Engineer: The target is a bacterial Archease domain-containing protein, with the sequence: MKKAFETIDHTADIGIIVYGADVKELFSNAALGLFSLITEPESIEDKLQFNLKVRSEDADGLLVEWLNELIYFFDAKHLLFNRCDIERLTDNELNATCHGEGFDPMRHKITRGVKAATYHMLKLEKDREGYTAQVIFDI

The starting minibinder is: MEERIKELAEAYRETGDEELKRELEALVPYGPEIIVVIRAARRHGLWSPRRNPDFEAIRRAYYAYRENPSPETARELLRALLEAKR

The two are predicted to dock like this:
């Protein structure tokens, strides 16, 4: 079983290294990695679902836009996701169904306030084994 | 339209040419065109509290636009993005 993601904690930089057998899985696992930096994933219950759509000019940009859209839902709408199913993914467009719940201060402990997914040291690569990406966040 | 907006935003960032700013303002006062400018801003490092001291002003304007999309919120967001270059 291939690992879904790893976390990066260097100096002031927080990030993830994400793996996927295909690009849809990579983007799904990126969402899981992001929310694991924010809170304990096991504390998030699957109560609600939301449809998310993002666009960009290429796959690198799409990954950055995807993660910033998730940060927006966390920051502005107070939502925590424990699963994002990628319904459609091209080089320029992503549609997803994300599952989770609203933030509950009695049950959820926020460990990091992630403010932005960035292009800093951004990588998205394919090899014979699948896809790997690196994303650095600002806190 | 998206390509032209991206080219204008990049050109303005490189030169500071006020004619390019006015042209961009004329193209982006409405709707989804501002999203193209946000994507360009992210590629150029404006979407980063560590790299851009004006990040919070941009983020606030962006969230206001997302919560209430209108010509007014789009223009305020564009203004925040363009002023960050200074």
């Amino acid at each position: 079983m291939k690992k879904a993601f790893e976390t990066i904690d260097h100096t002031a930089d927080i990030g993830i290294i994400v793996y996927g057998a295909d690009v849809k899985e990579l983007f799904s696992n990126a969402a899981l990695g992001l929310f694991s930096l924010i809170t304990e994933p096991e504390s998030i219950e699957d109560k609600l679902q939301f449809n998310l759509k993002v666009r960009s000019e290429d796959a690198d940009g799409l990954l950055v836009e995807w993660l910033n859209e998730l940060i927006y839902f966390f920051d502005a709408k107070h939502l925590l996701f424990n699963r994002c199913d990628i319904e459609r993914l091209t080089d320029n467009e992503l549609n997803a169904t994300c599952h989770g719940e609203g933030f509950d201060p009695m049950r959820h402990k926020i460990t990091r306030g992630v403010k932005a997914a960035t292009y800093h040291m951004l990588k998205l690569e394919k090899d014979r084994e699948g896809y790997t990406a690196q994303v650095i966040f600002d806190i | 339209m998206e390509e032209r907006i991206k080219e204008l935003a990049e050109a303005y960032r490189e030169t500071g040419d006020e004619e390019l700013k006015r042209e961009l303002e004329a193209l982006v006062p409405y709707g989804p065109e501002i999203i193209v400018v946000i994507r360009a801003a992210r590629r150029h490092g404006l979407w980063s509290p560590r790299r851009n001291p004006d990040f919070e002003a941009i983020r606030r304007a962006y969230y206001a636009y997302r919560e209430n999309p209108s010509p007014e919120t789009a223009r305020e967001l564009l203004r925040a993005l363009l002023e960050a270059k200074r």

Analyst: All structures and outcomes here are computed predictions, not measurements.

Engineer: The first trial is R51E, at a binder loop residue that grazes target H120. Does predicted binding get better or worse?

Analyst: Most likely neither. The glutamate makes no lasting contact, so charge seems to matter little here. The starting design remains the template, our running best.

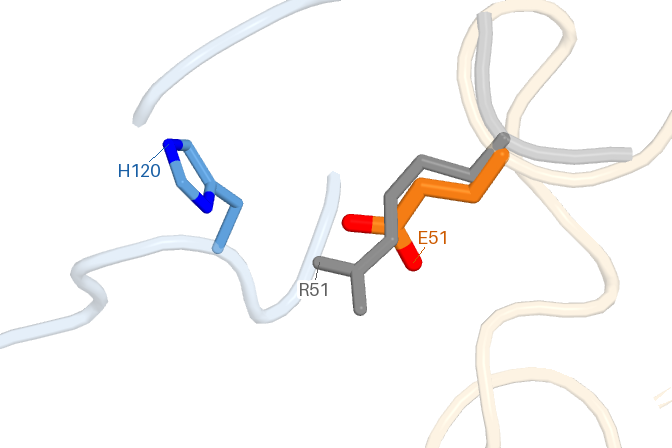
R51E near target H120, with the old side chain gray, the new one orange and the target's residues blue. Each close-up shows one of several predicted models, with close polar atoms joined by dashes; the text goes by what most predictions agree on, which may be fewer bonds.

Engineer: Take R39Q, R50H and R51Y. In helix 3, R39 lies against target R55, S56, E57 and E65, pairing with E57. Loop residue R50 forms a salt bridge with target D13 and rests on D138. Keep or drop?

Analyst: Drop them; predicted binding suffers badly. Q39 hydrogen-bonds to target S56 and the R55 backbone, H50 makes only glancing contacts, and Y51 has no steady partner. Binder K6 picks up target E57, but losing the arginines' salt bridges plausibly outweighs that.

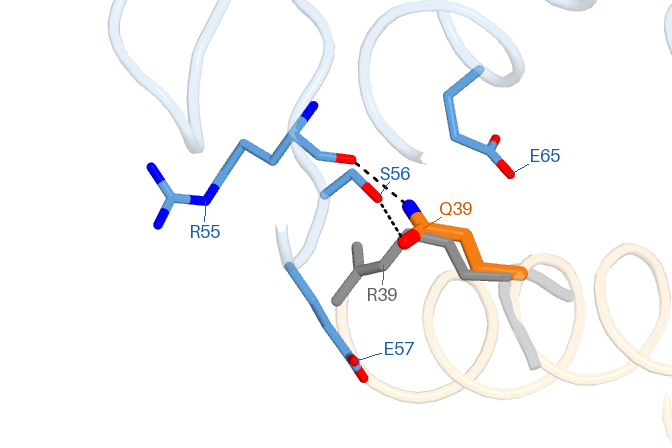
R39Q with target R55, S56, E57 and E65.

Engineer: R43 pairs with target E57 and D58 and rests on Y119. W47 hydrogen-bonds to target N68 and covers A116, while E56 pairs with target K115. How would R43T, W47L and E56D fare?

Analyst: Likely far worse than the template. No reliable complex is predicted. Shorter side chains may leave these partners out of reach, though no single mutation can be blamed.

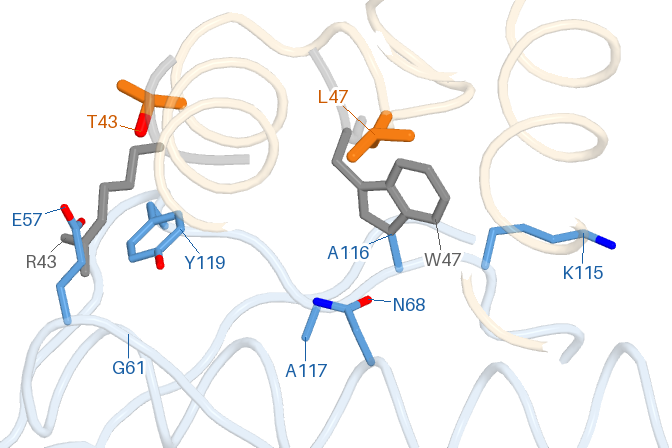
R43T and W47L amid target residues including E57, N68, A116 and Y119.

Engineer: R39K and R50A change the arginines paired with target E57 and D13. Better or worse?

Analyst: Worse, most likely. K39 hydrogen-bonds to the target's R55 backbone, but neither it nor binder R43 now pairs with E57, and A50 only skims the surface. Binder K6 and R51 take over target E57 and D13, apparently without fully compensating.

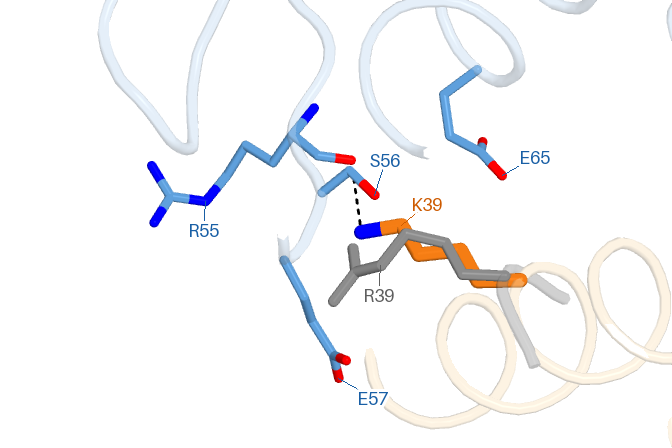
R39K with target R55, S56, E57 and E65.

Engineer: K6, in helix 1, just brushes target E57. Would you keep K6Y?

Analyst: Keep it; predicted binding improves, making this the template. The tyrosine lies against target E57, and its broad ring may cover that loop better. Binder E2 gains a salt bridge to target R55, while binder R43 loses its bridge to E57 and hydrogen-bonds to target Y119.

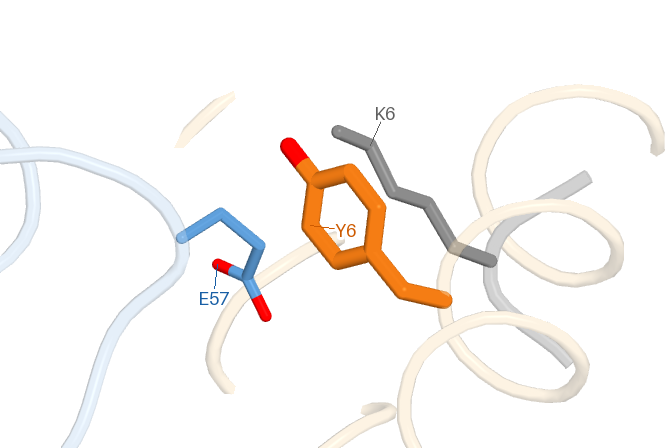
K6Y beside target E57.

Engineer: Suppose the binder carries R39Y, R50A and Y62L. R39 still pairs with target E57, R50 now engages target D13, D138 and the A12 backbone, and Y62 in helix 4 grazes target E69. How does it compare?

Analyst: Likely far worse, with no dependable binding arrangement. Removing positive charges that face acidic residues is a plausible cause, but the mutations cannot be separated.

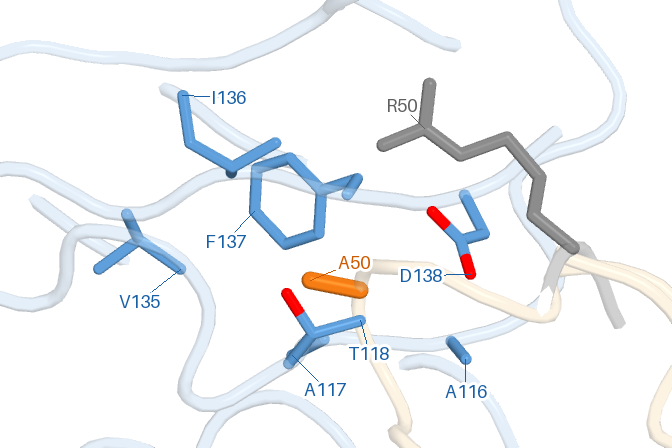
R50A overlaid on the template's pose, near target residues including A116, T118 and D138.

Engineer: R42 in helix 3 pairs with target E65 and touches N68. E67 in helix 4 hydrogen-bonds to target Y72 and pairs with K77. Do R42T and E67R help or hurt?

Analyst: They most likely hurt greatly, and the binder's placement becomes uncertain. Threonine cannot form the salt bridge, and R67 would face a like charge in target K77. Either could contribute.

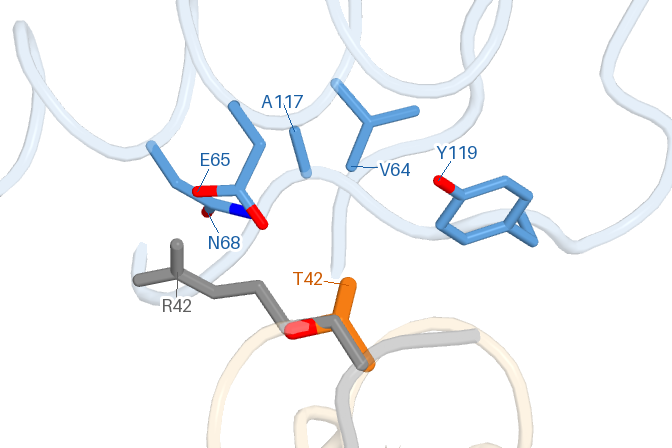
R42T with target residues including E65, N68 and Y119.

Engineer: Now R13F and R51V. Binder R13, in helix 1, has no steady target contact, and R51 grazes target H120. Keep or drop?

Analyst: Keep them; binding is predicted to improve, and both enter the template. Neither new residue holds onto the target. Binder R50 adds packing against target D13, but the contacts don't clearly explain the gain.

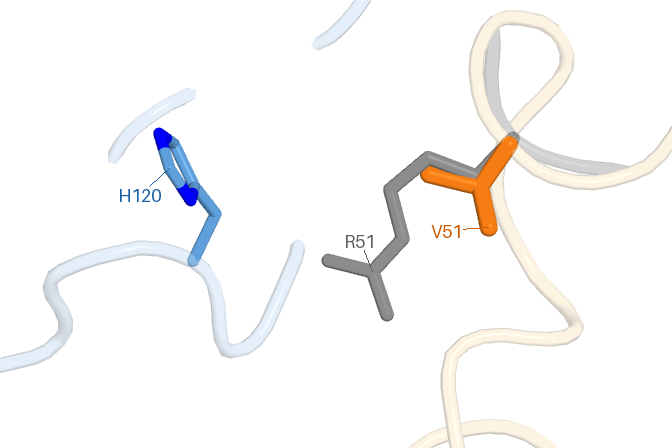
R51V near target H120.

Engineer: How would I38V, R59K and R60D fare? R59, in helix 4, pairs with target D75; the others have no regular partner.

Analyst: Likely better than the template, so all are carried forward. K59 keeps the salt bridge and adds a hydrogen bond to the target's K115 backbone. V38 and D60 stay unengaged, and binder R50 loses its extra packing. The new bond may help, but lysine's share isn't isolated.

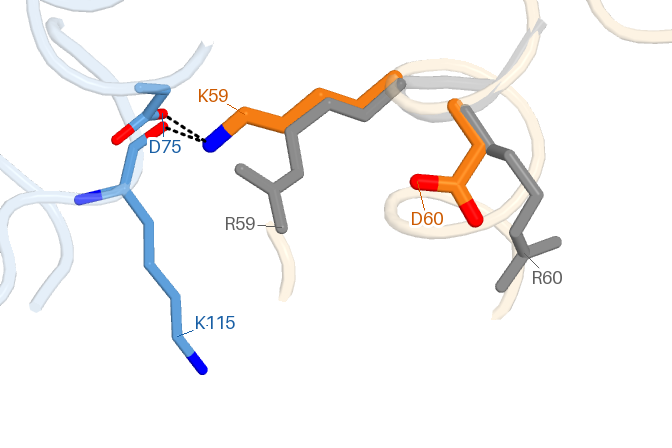
R59K and R60D with target D75 and K115.

Engineer: R66, also in helix 4, pairs with target E69 and lies against Y72. Is R66V better or worse?

Analyst: Much worse, most likely; no trustworthy complex emerges. This lone mutation suggests that the site needs arginine's reach and charge, which can serve both the carboxylate and the aromatic ring.

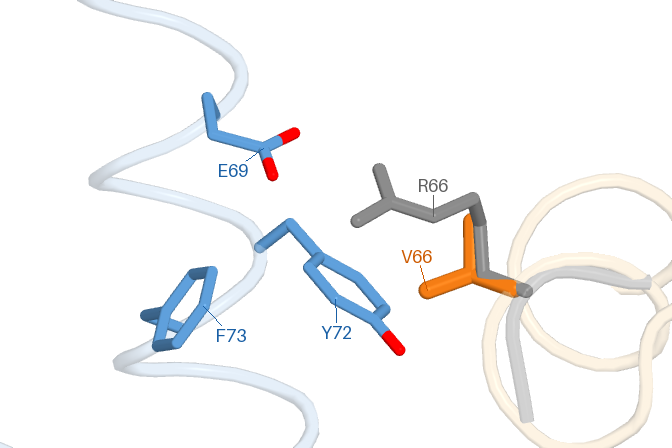
R66V overlaid on the template's pose, with target E69, Y72 and F73.

Engineer: Would you keep E3R and E56D? E3 in helix 1 has no stable contact, and E56 by now only brushes target K115.

Analyst: Either way; predicted binding hardly shifts, and the template stays. Neither replacement engages the target. That hints that R43T or W47L mattered more than E56D earlier, although the template has since changed.

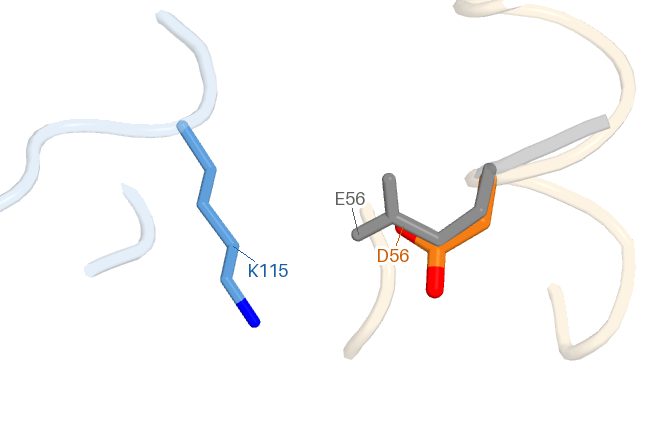
E56D near target K115.

Engineer: What about H44V in helix 3 and P69E in a binder loop? Neither original residue touches the target consistently.

Analyst: Likely on par with the template, which stands. The replacements also stay clear. Binder R43 gains a hydrogen bond to target Y119, without evident benefit.

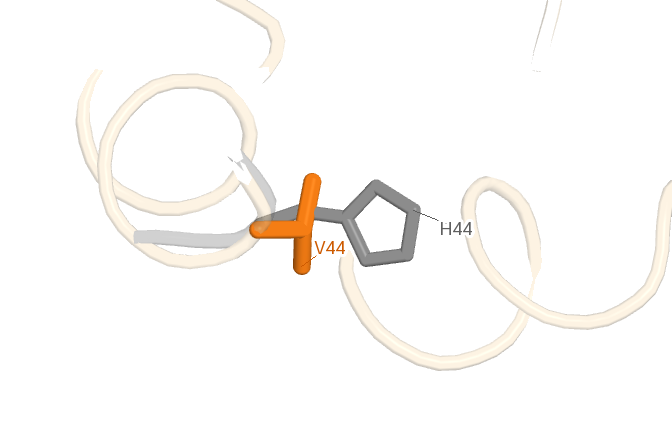
H44V, with no target residue close enough to draw.

Engineer: K59 links target D75 and the K115 backbone. Does K59F strengthen or weaken predicted binding?

Analyst: It most likely weakens it sharply. Phenylalanine rests on target K115 but can make neither polar link. Binder W47 also loses target N68 and A116, and binder F55 loses K115, so the ring may disturb the neighboring patch.

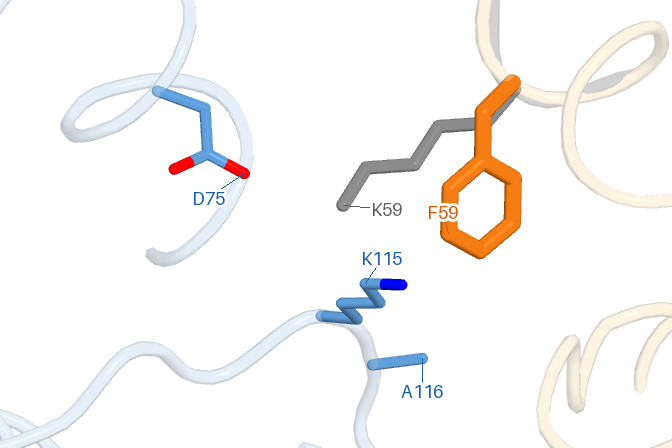
K59F with target D75, K115 and A116.

Engineer: Consider E2D, K59L and R66K. E2 now only skims target R55, K59 holds target D75 and the K115 backbone, and R66 contacts target E69 and Y72. Keep or drop?

Analyst: Drop them; predicted binding suffers severely, with no credible docking. Leucine, like phenylalanine, lacks the charge to pair with target D75. That could suffice, so whether lysine can serve at binder position 66 remains open.

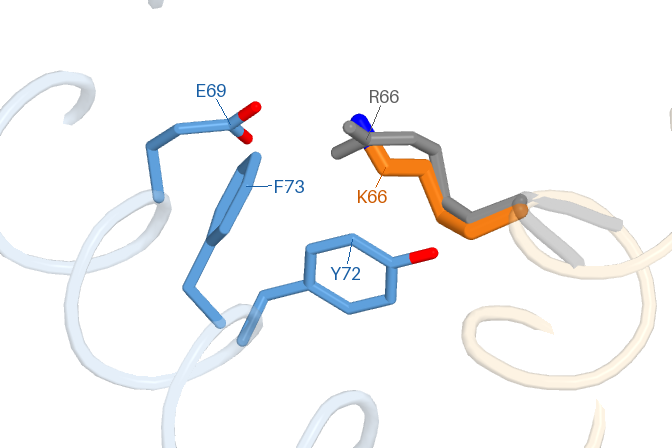
R66K overlaid on the template's pose, with target E69, Y72 and F73.

Engineer: E10, in helix 1, has no steady target partner. How would E10V fare?

Analyst: Likely level with the template, so it isn't adopted. Valine finds no partner either, which fits a position outside the interface.

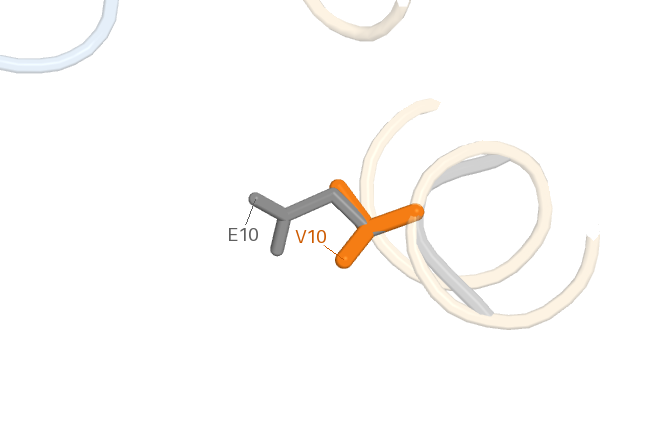
E10V, with no target residue near enough to show.

Engineer: Loop residue S48 hydrogen-bonds to target D138, and F55 in helix 4 rests on target K115 and A116. Better or worse with S48Y and F55I?

Analyst: Far worse, most likely. Y48 hydrogen-bonds to target D13 instead and lies on T118 and H120. I55 loses steady contact, and binder W47 loses its bond to target N68. A bulkier loop, a missing ring or both may unsettle this patch.

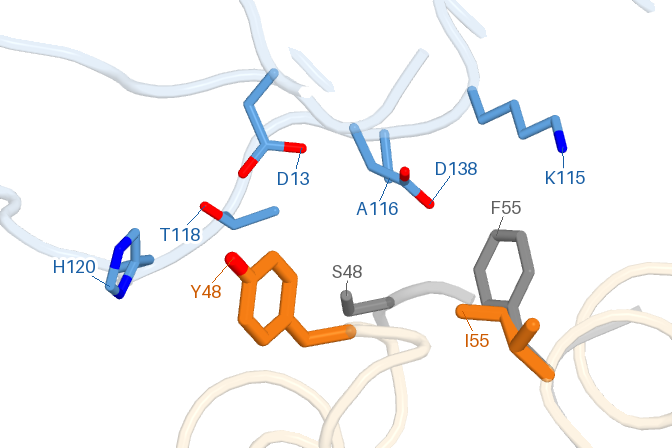
S48Y and F55I with target D13, K115, A116, T118, H120 and D138.

Engineer: Which design is best overall?

Analyst: The template carrying K6Y, R13F, I38V, R51V, R59K and R60D, predicted to bind far better than the start, with a confidently modelled interface: MEERIYELAEAYFETGDEELKRELEALVPYGPEIIVVVRAARRHGLWSPRVNPDFEAIKDAYYAYRENPSPETARELLRALLEAKR

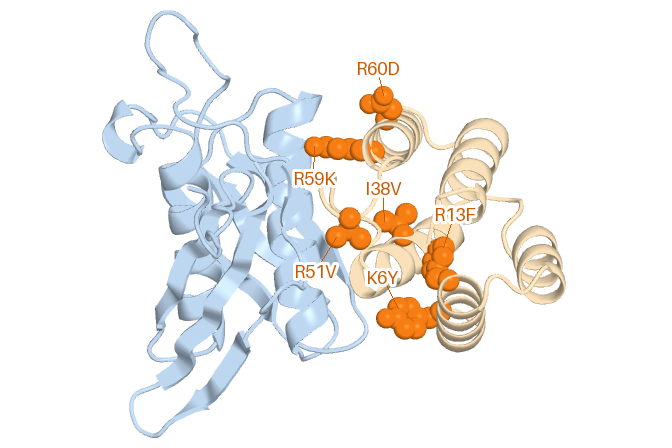
The final complex, target pale blue and binder pale orange, with side chains that differ from the start as orange spheres.

Engineer: What does this target want from a binder?

Analyst: The predictions favor long, positive side chains facing its acidic residues: binder R39, R42, R43, R50, K59 and R66 meet target E57, E65, D58, D13, D75 and E69, respectively. Binder E67 supplies the opposite charge for target K77.

They also favor aromatics: binder Y6 on target E57, W47 at N68 and A116, F55 on K115 and A116, and Y63 at Y72 and D75. Compact binder S48 and P49 sit against target D138.

Single mutations support positions 6, 59 and 66 most directly. The other evidence comes from combined changes or, for P49 and Y63, contacts alone. Peripheral binder positions such as 10 and 51 appear tolerant. The predictions argue against trading the charged anchors for short or hydrophobic residues, or giving up established contacts around W47 for new ones.